Our target was a calcineurin-like phosphoesterase domain-containing protein from Emiliania huxleyi: MDHMQWYSVYGNHDYEAPDWRCGCLSDPKQCHQVQKHGARHRNTSWYMPSTYYHARPLPGVNIEVVALDMNAADASKSCPWLVQSEGCSPAQCLRTLAEREVASARMLRERVAANRGGNLLVVSHYPTDFLLGRRPGGIDTIGLLRSHETRISYFGGHRHATAAHESGYAGTASIAPNRNWLTGGGGGWACDGQQGFLVGEIMADGRAVNVETVLIDDARCCTDP

We began with this 89-residue minibinder: MSEVYVEIDEDGRLYVAEVDDDMTSVEAEQDDKTVTALVTPEGSWLLWVDSDGDSLSEWFDSLDDVLDTLEEYGFDVESLKWEYVDDDD

Predicted structure:
């Protein structure tokens, strides 16, 4: 049975414009896109039970998805002036995002420990350099991603490009022995040869392999109808 | 490990205090600069400073580190008047 499930995360733009009230809501289940959790359309469904969560996407396969909400790292854009005028203060928004970042870090620590010898797909709006030096709740988030005992594949966005980032790409931080990728090129923001998405395979033992870029041709990217 | 809570005295000064199981948020303003700080029960601090087009969003391990950073941003920390952020119902 073919079924495509979308495991979604919020970025700073989601907090800024289409769902600005989400930064004012202490319960992330009240956020607009989270409320669509479980919605179906043809052979797809929307999986977003919270702004941060973990899930087992494939029954019987040793792999877990861990979705982080790290939007406190870009608080000036995630808590915009519109929130100030209509919903809650910047301080209240910052508290909300901080709680979600701490909860994300605690969850990541728990899931890394629970999956020793196993595999995690960690997804976040932000590339790994946004995690350098950040210790939400005292937790070294990027240190967790550098686990030698849990195999981690990290997918970040924010930068509008699609690339494999095996340490050494400018603007990302290495999480060796684990691997990270940039998948922020899916929005069609520019026609610069860097827009597209990533495709990979999950093996029967849960390993994510053969992660490759699928780039959109510039001639197709910015073409008006 | 002892969980951290903060108090503000009658002069507006911020002190680390005993255990609470929630985050505590405080704010202050000085010379058109604003600061919001919050502390987790683990004693971890998130500092947000908005100062003349510069901003900082960063975690610190202690109140002393927060205050040192505020001095670097030009705050007179000895005269800051802190207020609790109202969780307004």
């Amino acid at each position: 049975m073919d079924h495509m499930q979308w495991y979604s995360v919020y970025g700073n733009h989601d907090y800024e414009a289409p769902d600005w009230r989400c930064g004012c809501l202490s319960d992330p289940k009240q956020c607009h896109q989270v409320q669509k959790h479980g919605a179906r359309h043809r052979n797809t469904s929307w999986y977003m039970p919270s702004t941060y969560y973990h899930a087992r996407p494939l029954p019987g396969v040793n792999i877990e998805v861990v979705a982080l909400d790290m939007n406190a790292a870009d608080a000036s854009k995630s808590c915009p002036w519109l929130v100030q005028s209509e919903g809650c203060s910047p301080a209240q928004c910052l508290r909300t995002l901080a709680e979600r970042e701490v909860a994300s870090a605690r969850m990541l620590r728990e899931r890394v420990a629970a999956n020793r010898g196993g595999n995690l797909l960690v997804v976040s709006h932000y590339p790994t350099d946004f995690l350098l030096g950040r210790r939400p709740g005292g937790i070294d988030t990027i240190g967790l991603l550098r686990s030698h005992e849990t195999r981690i594949s990290y997918f970040g966005g924010h930068r509008h490009a699609t690339a494999a980032h095996e340490s050494g790409y400018a603007g990302t931080a290495s999480i060796a022995p684990n691997r990270n990728w940039l998948t922020g090129g899916g929005g069609g923001w520019a026609c610069d040869g860097q827009q597209g998405f990533l495709v990979g395979e999950i093996m029967a033992d849960g390993r994510a392999v053969n992660v490759e870029t699928v780039l959109i041709d510039d001639a197709r990217c910015c073409t008006d109808p | 490990m002892s969980e951290v809570y903060v108090e503000i005295d009658e002069d507006g000064r911020l002190y680390v205090a005993e255990v609470d199981d929630d985050m505590t948020s405080v704010e202050a303003e000085q010379d058109d600069k604003t600061v919001t700080a919050l502390v987790t029960p683990e004693g971890s601090w998130l500092l947000w400073v908005d100062s003349d087009g510069d901003s900082l969003s960063e975690w610190f391990d202690s109140l002393d580190d927060v205050l040192d950073t505020l001095e670097e941003y030009g705050f007179d920390v000895e005269s800051l008047k802190w207020e609790y952020v109202d969780d307004d119902d």

The site was largely helical. The target's Ala91, Leu94 and Ala98 offered a nonpolar patch, bordered by Gln92, Arg95 and Arg106 and by a loop running from Arg134 to Gly138. Every structure here was computed, and every verdict on binding came from a prediction about the interface, with nothing measured. Each mutant of the binder was compared with the reference, meaning the best design so far.

We start with L38P and E42R. The binder's Leu38, on strand 4, lay against target Leu94, Arg95 and Ala98, while its loop residue Glu42 formed a salt bridge with target Arg106. This mutant ranked far lower, with no reliable placement on the target. Proline may have disrupted the strand, and arginine may have repelled the former salt-bridge partner.

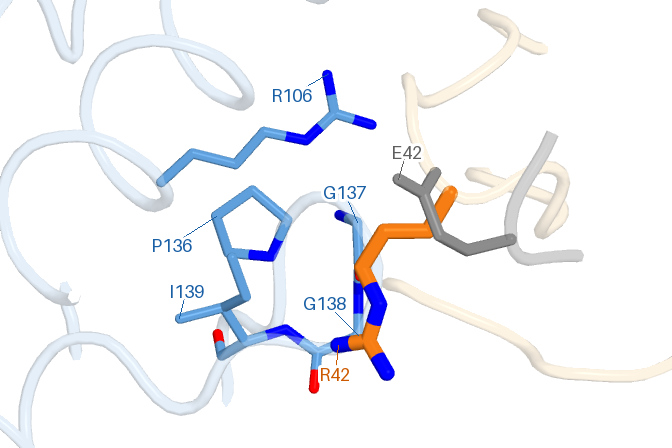
E42R is overlaid on the earlier pose near target Arg106 and Gly137, with the old side chain gray, the new one orange and target residues blue. Dashes in these pictures mark polar contacts in a single prediction; the description keeps to bonds found in a majority of the models.

Next came M23H and S25E. The binder's Met23, in a loop, touched target Ala98 and Glu99 and made a backbone hydrogen bond to Arg95, which binder Ser25 grazed from strand 3. The calculation strongly disfavored the pair. No dependable complex emerged, so the cause remained unclear.

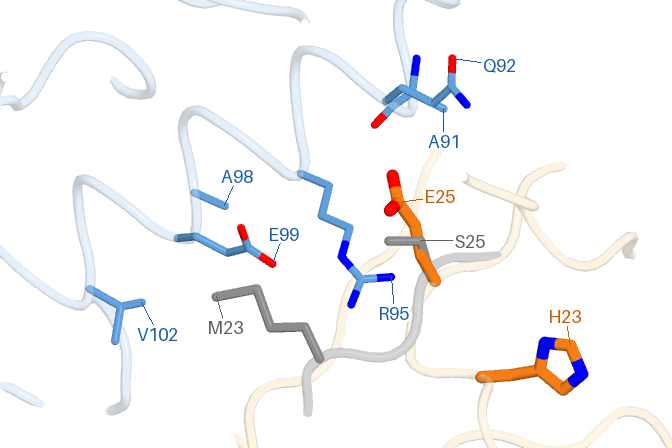
M23H and S25E are overlaid on the earlier pose near target Arg95, Ala98 and Glu99.

M23Q changed that same methionine, alongside L46I on strand 5, where leucine rested on target Leu94 and Ala98. This mutant ranked higher and became the reference. In the binder, Ile46 kept those contacts, Gln23 had no lasting partner, and Ser25 gained a hydrogen bond to target Arg95. Isoleucine apparently suited the nonpolar patch, though either mutation could have brought the gain.

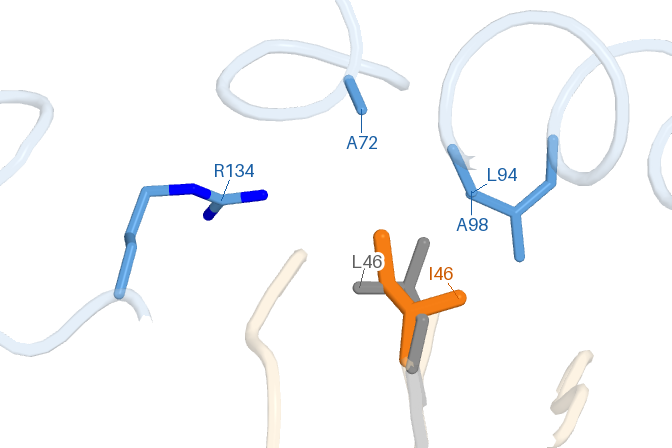
L46I is shown beside target Leu94 and Ala98.

Then consider W59F with D61E. The binder's Trp59, on strand 6, lay among target Ala98, Glu101, Val102 and Arg134 through Pro136, hydrogen-bonding to Glu101. Binder Asp61, in a loop, paired with target Arg135. The ranking fell steeply, and the binding mode became uncertain. Phenylalanine is smaller than tryptophan and lacks its ring NH, so it probably sacrificed both packing and the hydrogen bond.

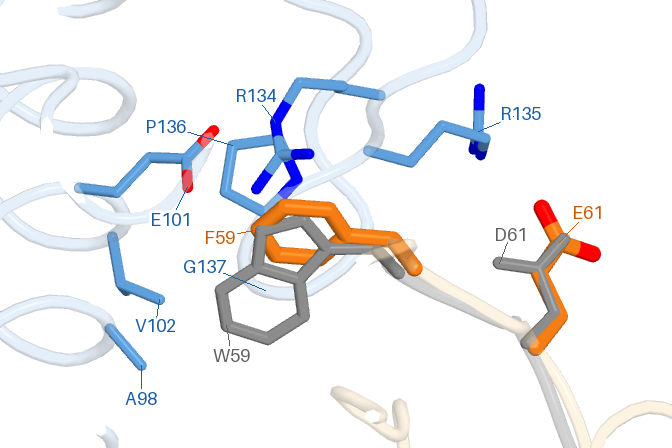
W59F and D61E are overlaid on the earlier pose near target Glu101 and Arg135.

W59F appeared again with S44W, on strand 5, where serine touched target Gly137 and hydrogen-bonded to the Gly138 backbone. This mutant ranked far lower and could not be placed convincingly. The repeat cast suspicion on W59F, although a tryptophan at binder position 44 could also have crowded the target loop.

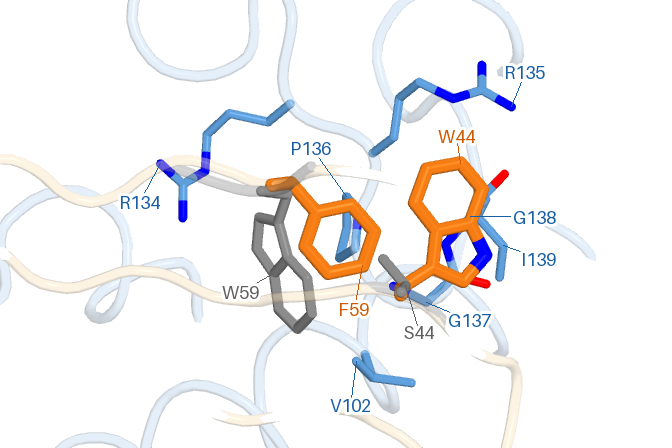
W59F and S44W are overlaid on the earlier pose beside target Arg134 through Ile139.

E58K and V85L replaced a strand 6 glutamate, salt-bridged to target Arg134, and a valine in the binder's tail that touched target Ala91. The calculation disfavored them. The leucine still met Ala91, but the lysine only brushed Arg134, making the lost charge pair the likelier cost.

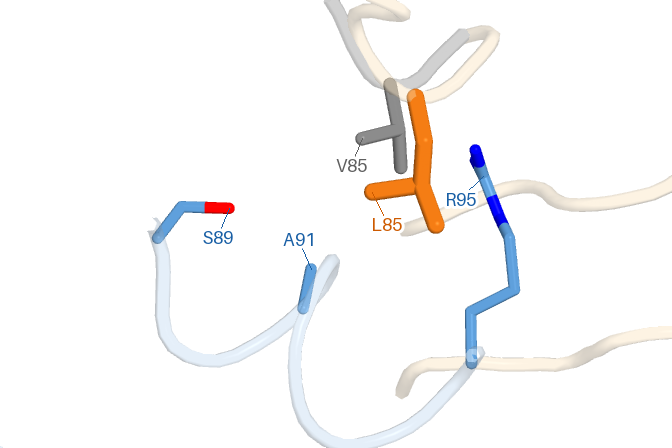
V85L is shown near target Ser89, Ala91 and Arg95.

With E42Y and D88G, the residues replaced were the glutamate paired with target Arg106 and a tail aspartate without a regular partner. The mutant ranked far below the reference and gave no trustworthy complex. As with E42R, removing the acid may have mattered, but neither mutation was tested alone.

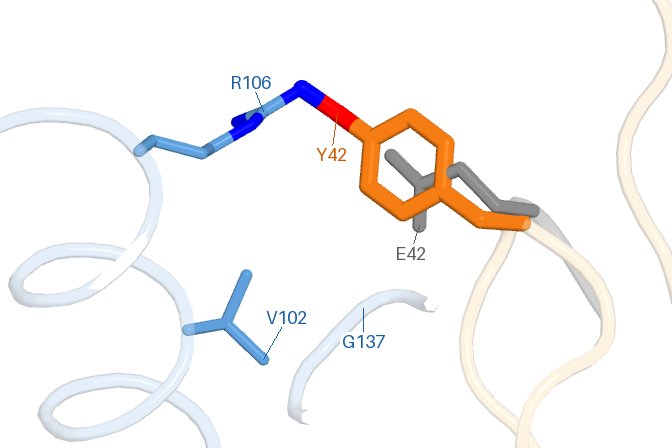
E42Y is overlaid on the earlier pose near target Val102, Arg106 and Gly137.

T40H came with S57L. Binder Thr40, on strand 4, skimmed target Gly137. Binder Ser57, on strand 6, hydrogen-bonded to the backbone of target Ala72 and used its own backbone to bond with Arg134. The pair was heavily disfavored, leaving the pose unresolved. Leucine may have fitted poorly where a small hydroxyl had met the target's backbone.

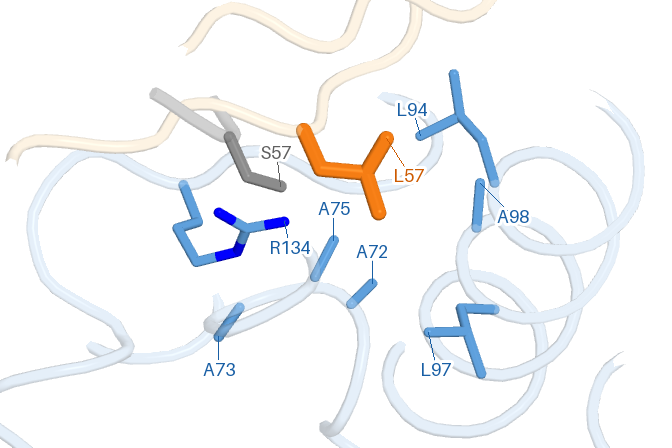
S57L is overlaid on the earlier pose near target Ala72, Ala73 and Arg134.

Now take E58D and D89N, which shortened the acid paired with target Arg134 and neutralized a terminal side chain that had no stable contact. The calculation favored this mutant, and both mutations were carried forward. Binder Asp58 kept the salt bridge, while binder Asn89 gained a hydrogen bond to target Gln92, plausibly helping to secure the tail.

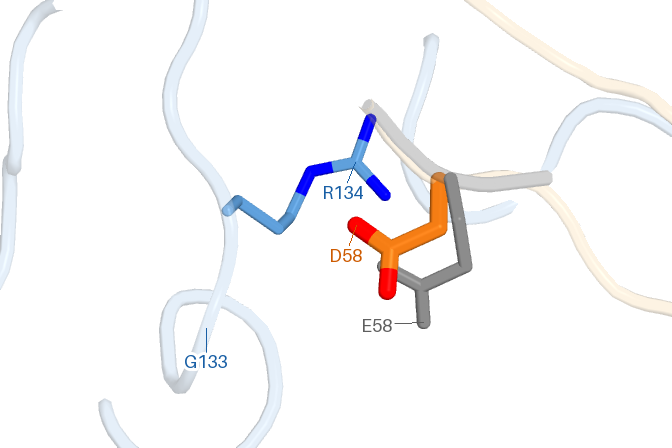
E58D is shown beside target Gly133 and Arg134.

S25A and S57T replaced two serines, the first bonded to target Arg95 and the second to target Ala72 and Arg134. The mutant ranked higher and took over as the reference. Binder Ala25 let go of the target, and binder Ser55 lost a hydrogen bond to target Ser76. The threonine, however, kept the old bonds and added others to target Arg134 and the Ala73 backbone. Unlike leucine, it preserved the hydroxyl, and its gains may have outweighed the losses.

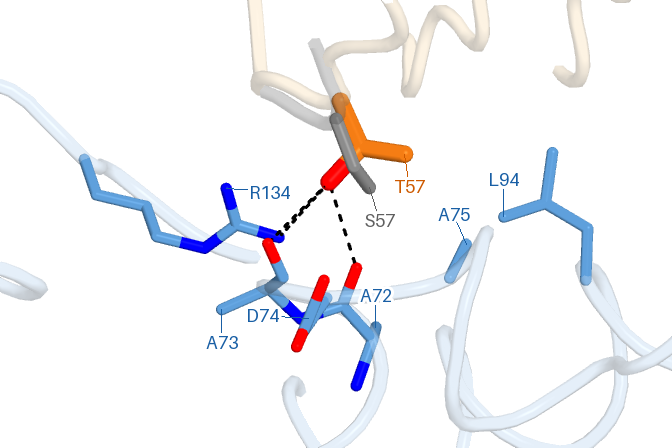
S57T is shown among target Ala72, Ala73 and Arg134.

D50E and D58E each lengthened an acid. Binder Asp50, on strand 5, had no persistent contact, and binder Asp58 by now only grazed target Gly133 and Arg134. The pair was favored, giving us a new reference. The glutamates merely brushed target Ser76 and Arg134, respectively, so the contacts did not explain the gain.

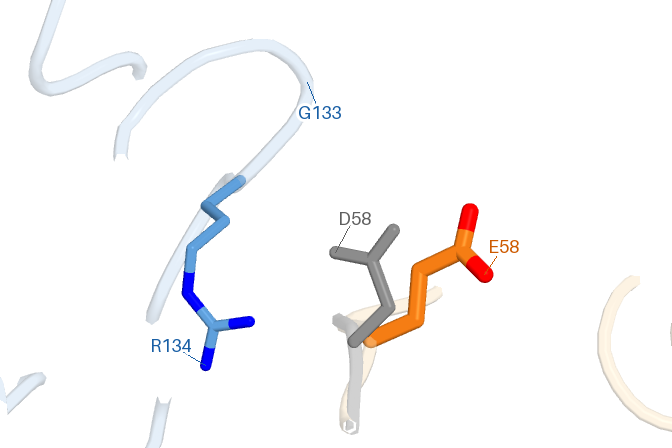
D58E is shown near target Gly133 and Arg134.

E58L and D87S followed. Binder Glu58 had only that light touch on target Arg134, while the tail's Asp87 now lay against target Ala91 and formed a salt bridge with Arg95. This mutant ranked much lower, without a credible pose. Removing acids beside two target arginines probably eroded the charge match.

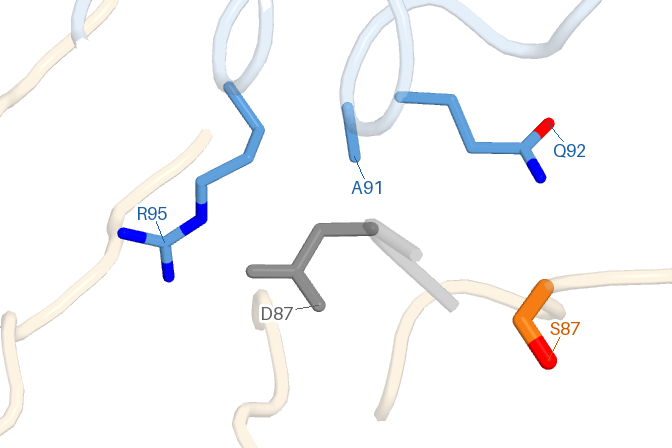
D87S is overlaid on the earlier pose near target Ala91, Gln92 and Arg95.

V39Y, on strand 4, and D88E, in the tail, changed residues whose backbones hydrogen-bonded to target Arg95 and Gln92, respectively. The result ranked lower. Binder Glu88 kept its bond and binder Glu42 gained contact with target Gly137, but the tyrosine scarcely reached Arg95. Its bulk may have shifted the backbone out of bonding position.

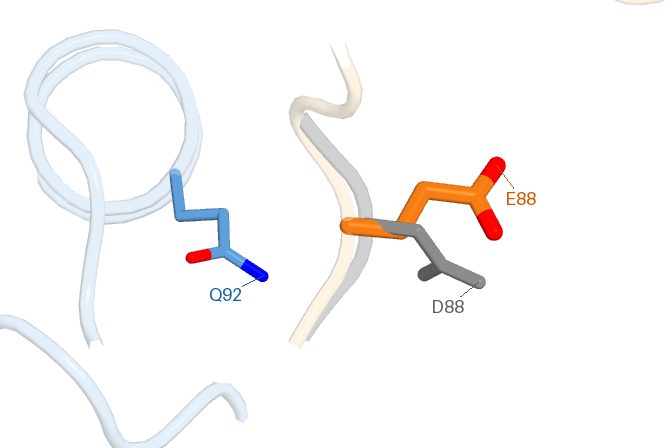
D88E is shown beside target Gln92.

What about E42D with N89D? Binder Glu42 now only skimmed target Arg106. Binder Asn89 nestled against target Cys24 and Gln92, hydrogen-bonding to Thr96 and the Gln92 backbone. The calculation disfavored this mutant. The new Asp42 grazed target Gly137 and Gly138, and the new Asp89 grazed target Cys88 and Gln92. The binder's Thr24 and Val39 lost their backbone bonds to target Arg95, and its Asp87 moved from target Ala91 to Gln92. Aspartate lacks the amide's hydrogen-bond donor, which may have loosened the tail.

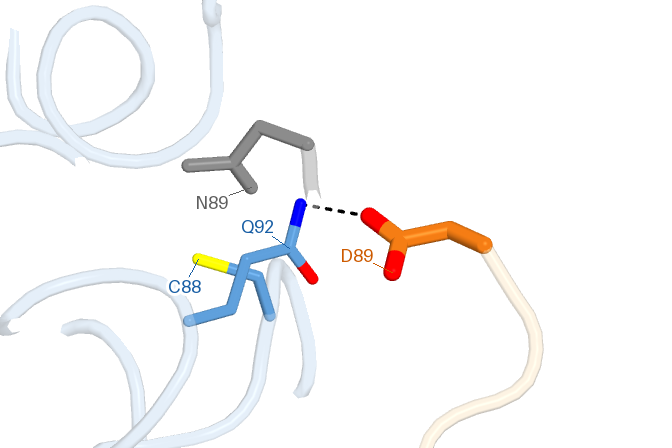
N89D is shown near target Cys88 and Gln92, with the old binder overlaid on the new pose.

N89H changed the same asparagine, together with D61E, where the aspartate now made only glancing contact with target Arg135. This mutant ranked below the reference. The glutamate stayed equally peripheral, while the histidine leaned on target Arg95 without the asparagine's hydrogen bonds, the more likely loss.

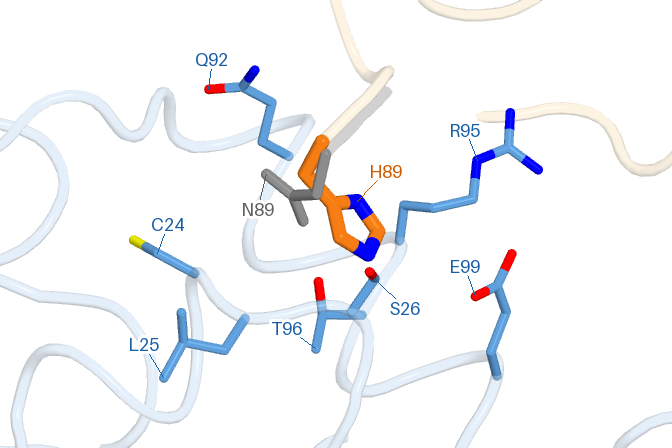
N89H is shown among target Cys24, Gln92, Arg95 and Thr96.

E50D and D61Y altered acids that lightly touched target Ser76 and Arg135, respectively. They were strongly disfavored, and no clear placement survived. Such faint contacts did not explain so large a fall, though losing a negative charge near the target's arginines may have contributed.

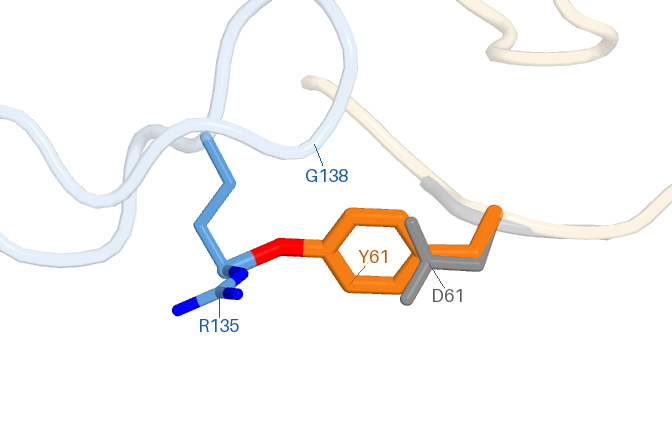
D61Y is shown near target Arg135 and Gly138.

T40Y and D87E both involved target Arg95, which binder Thr40 now brushed and binder Asp87 held in a salt bridge. The ranking dropped sharply. The tyrosine hardly met target Ala98, and the glutamate only grazed Arg95. Backbone bonds from binder Thr24 and Val39 to target Arg95 vanished, as did that from binder Asp88 to target Gln92. Either the bulky ring or the longer acid could have upset this network.

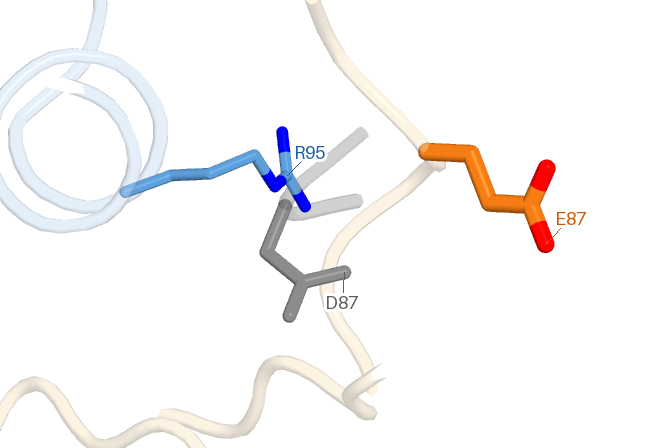
D87E is shown beside target Arg95, with the old binder overlaid on the new pose.

D86Y and N89L replaced a tail aspartate, whose backbone bonded to target Ser89, and the asparagine bonded to target Gln92 and Thr96. This mutant ranked far lower. Neither new residue held a contact, binder Thr24 and Val39 lost their bonds to target Arg95, and binder Asp87 left target Ala91. The more hydrophobic tail apparently could not sustain these largely polar interactions.

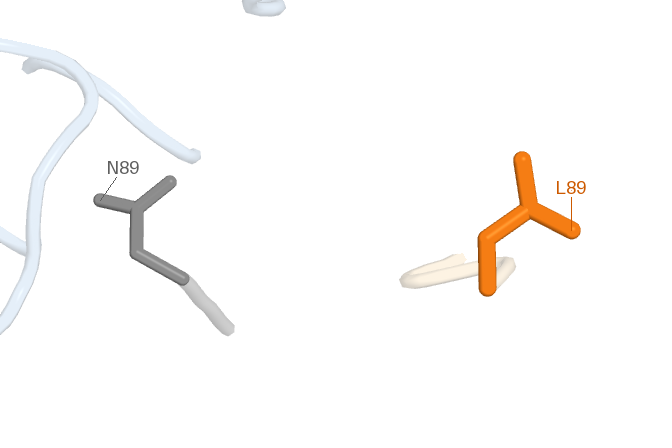
N89L is shown with the old binder overlaid on the new pose and no target residue near enough to draw.

The best design overall therefore carried M23Q, S25A, L46I, D50E, S57T and D89N, with position 58 back at glutamate. It ranked far higher than the start and had a confidently predicted interface.

Its sequence was: MSEVYVEIDEDGRLYVAEVDDDQTAVEAEQDDKTVTALVTPEGSWILWVESDGDSLTEWFDSLDDVLDTLEEYGFDVESLKWEYVDDDN

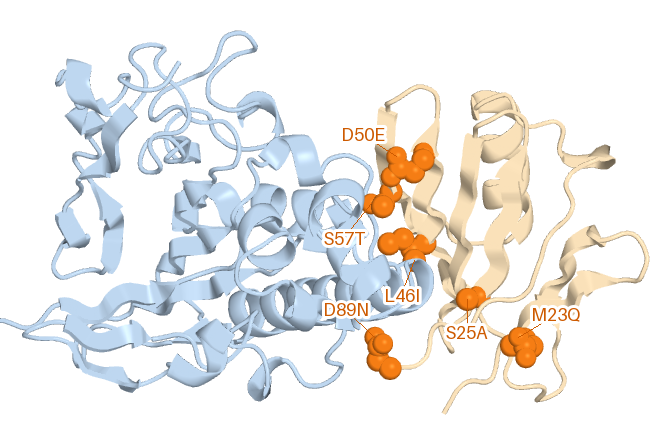
The final complex is shown with the target pale blue, the binder pale orange and side chains differing from the start as orange spheres.

So what did this target want? Because mutations came in pairs, the lessons for single positions remained inferences. The predictions favored a nonpolar center, with the binder's Thr36, Leu38, Ile46 and Trp48 gathered around target Leu94, and its Val85 on target Ala91. They favored a large, hydrogen-bonding tryptophan at binder position 59, between the target's helix and loop, a small hydroxyl side chain at 57, and acids at 42, 58 and 61 near the target's arginines.

They also favored a polar tail, with binder Asp87 paired to target Arg95 and the amide of binder Asn89 meeting target Gln92 and Thr96, supported by backbone bonds from binder positions 24, 39, 86 and 88. The changes to avoid in the binder, judging by the disfavored mutants, were proline at 38, bulky residues at 39, 40, 44 or 57, a smaller ring at 59, loss of the arginine-facing acids, and even similar-looking replacements for Asp87 and Asn89.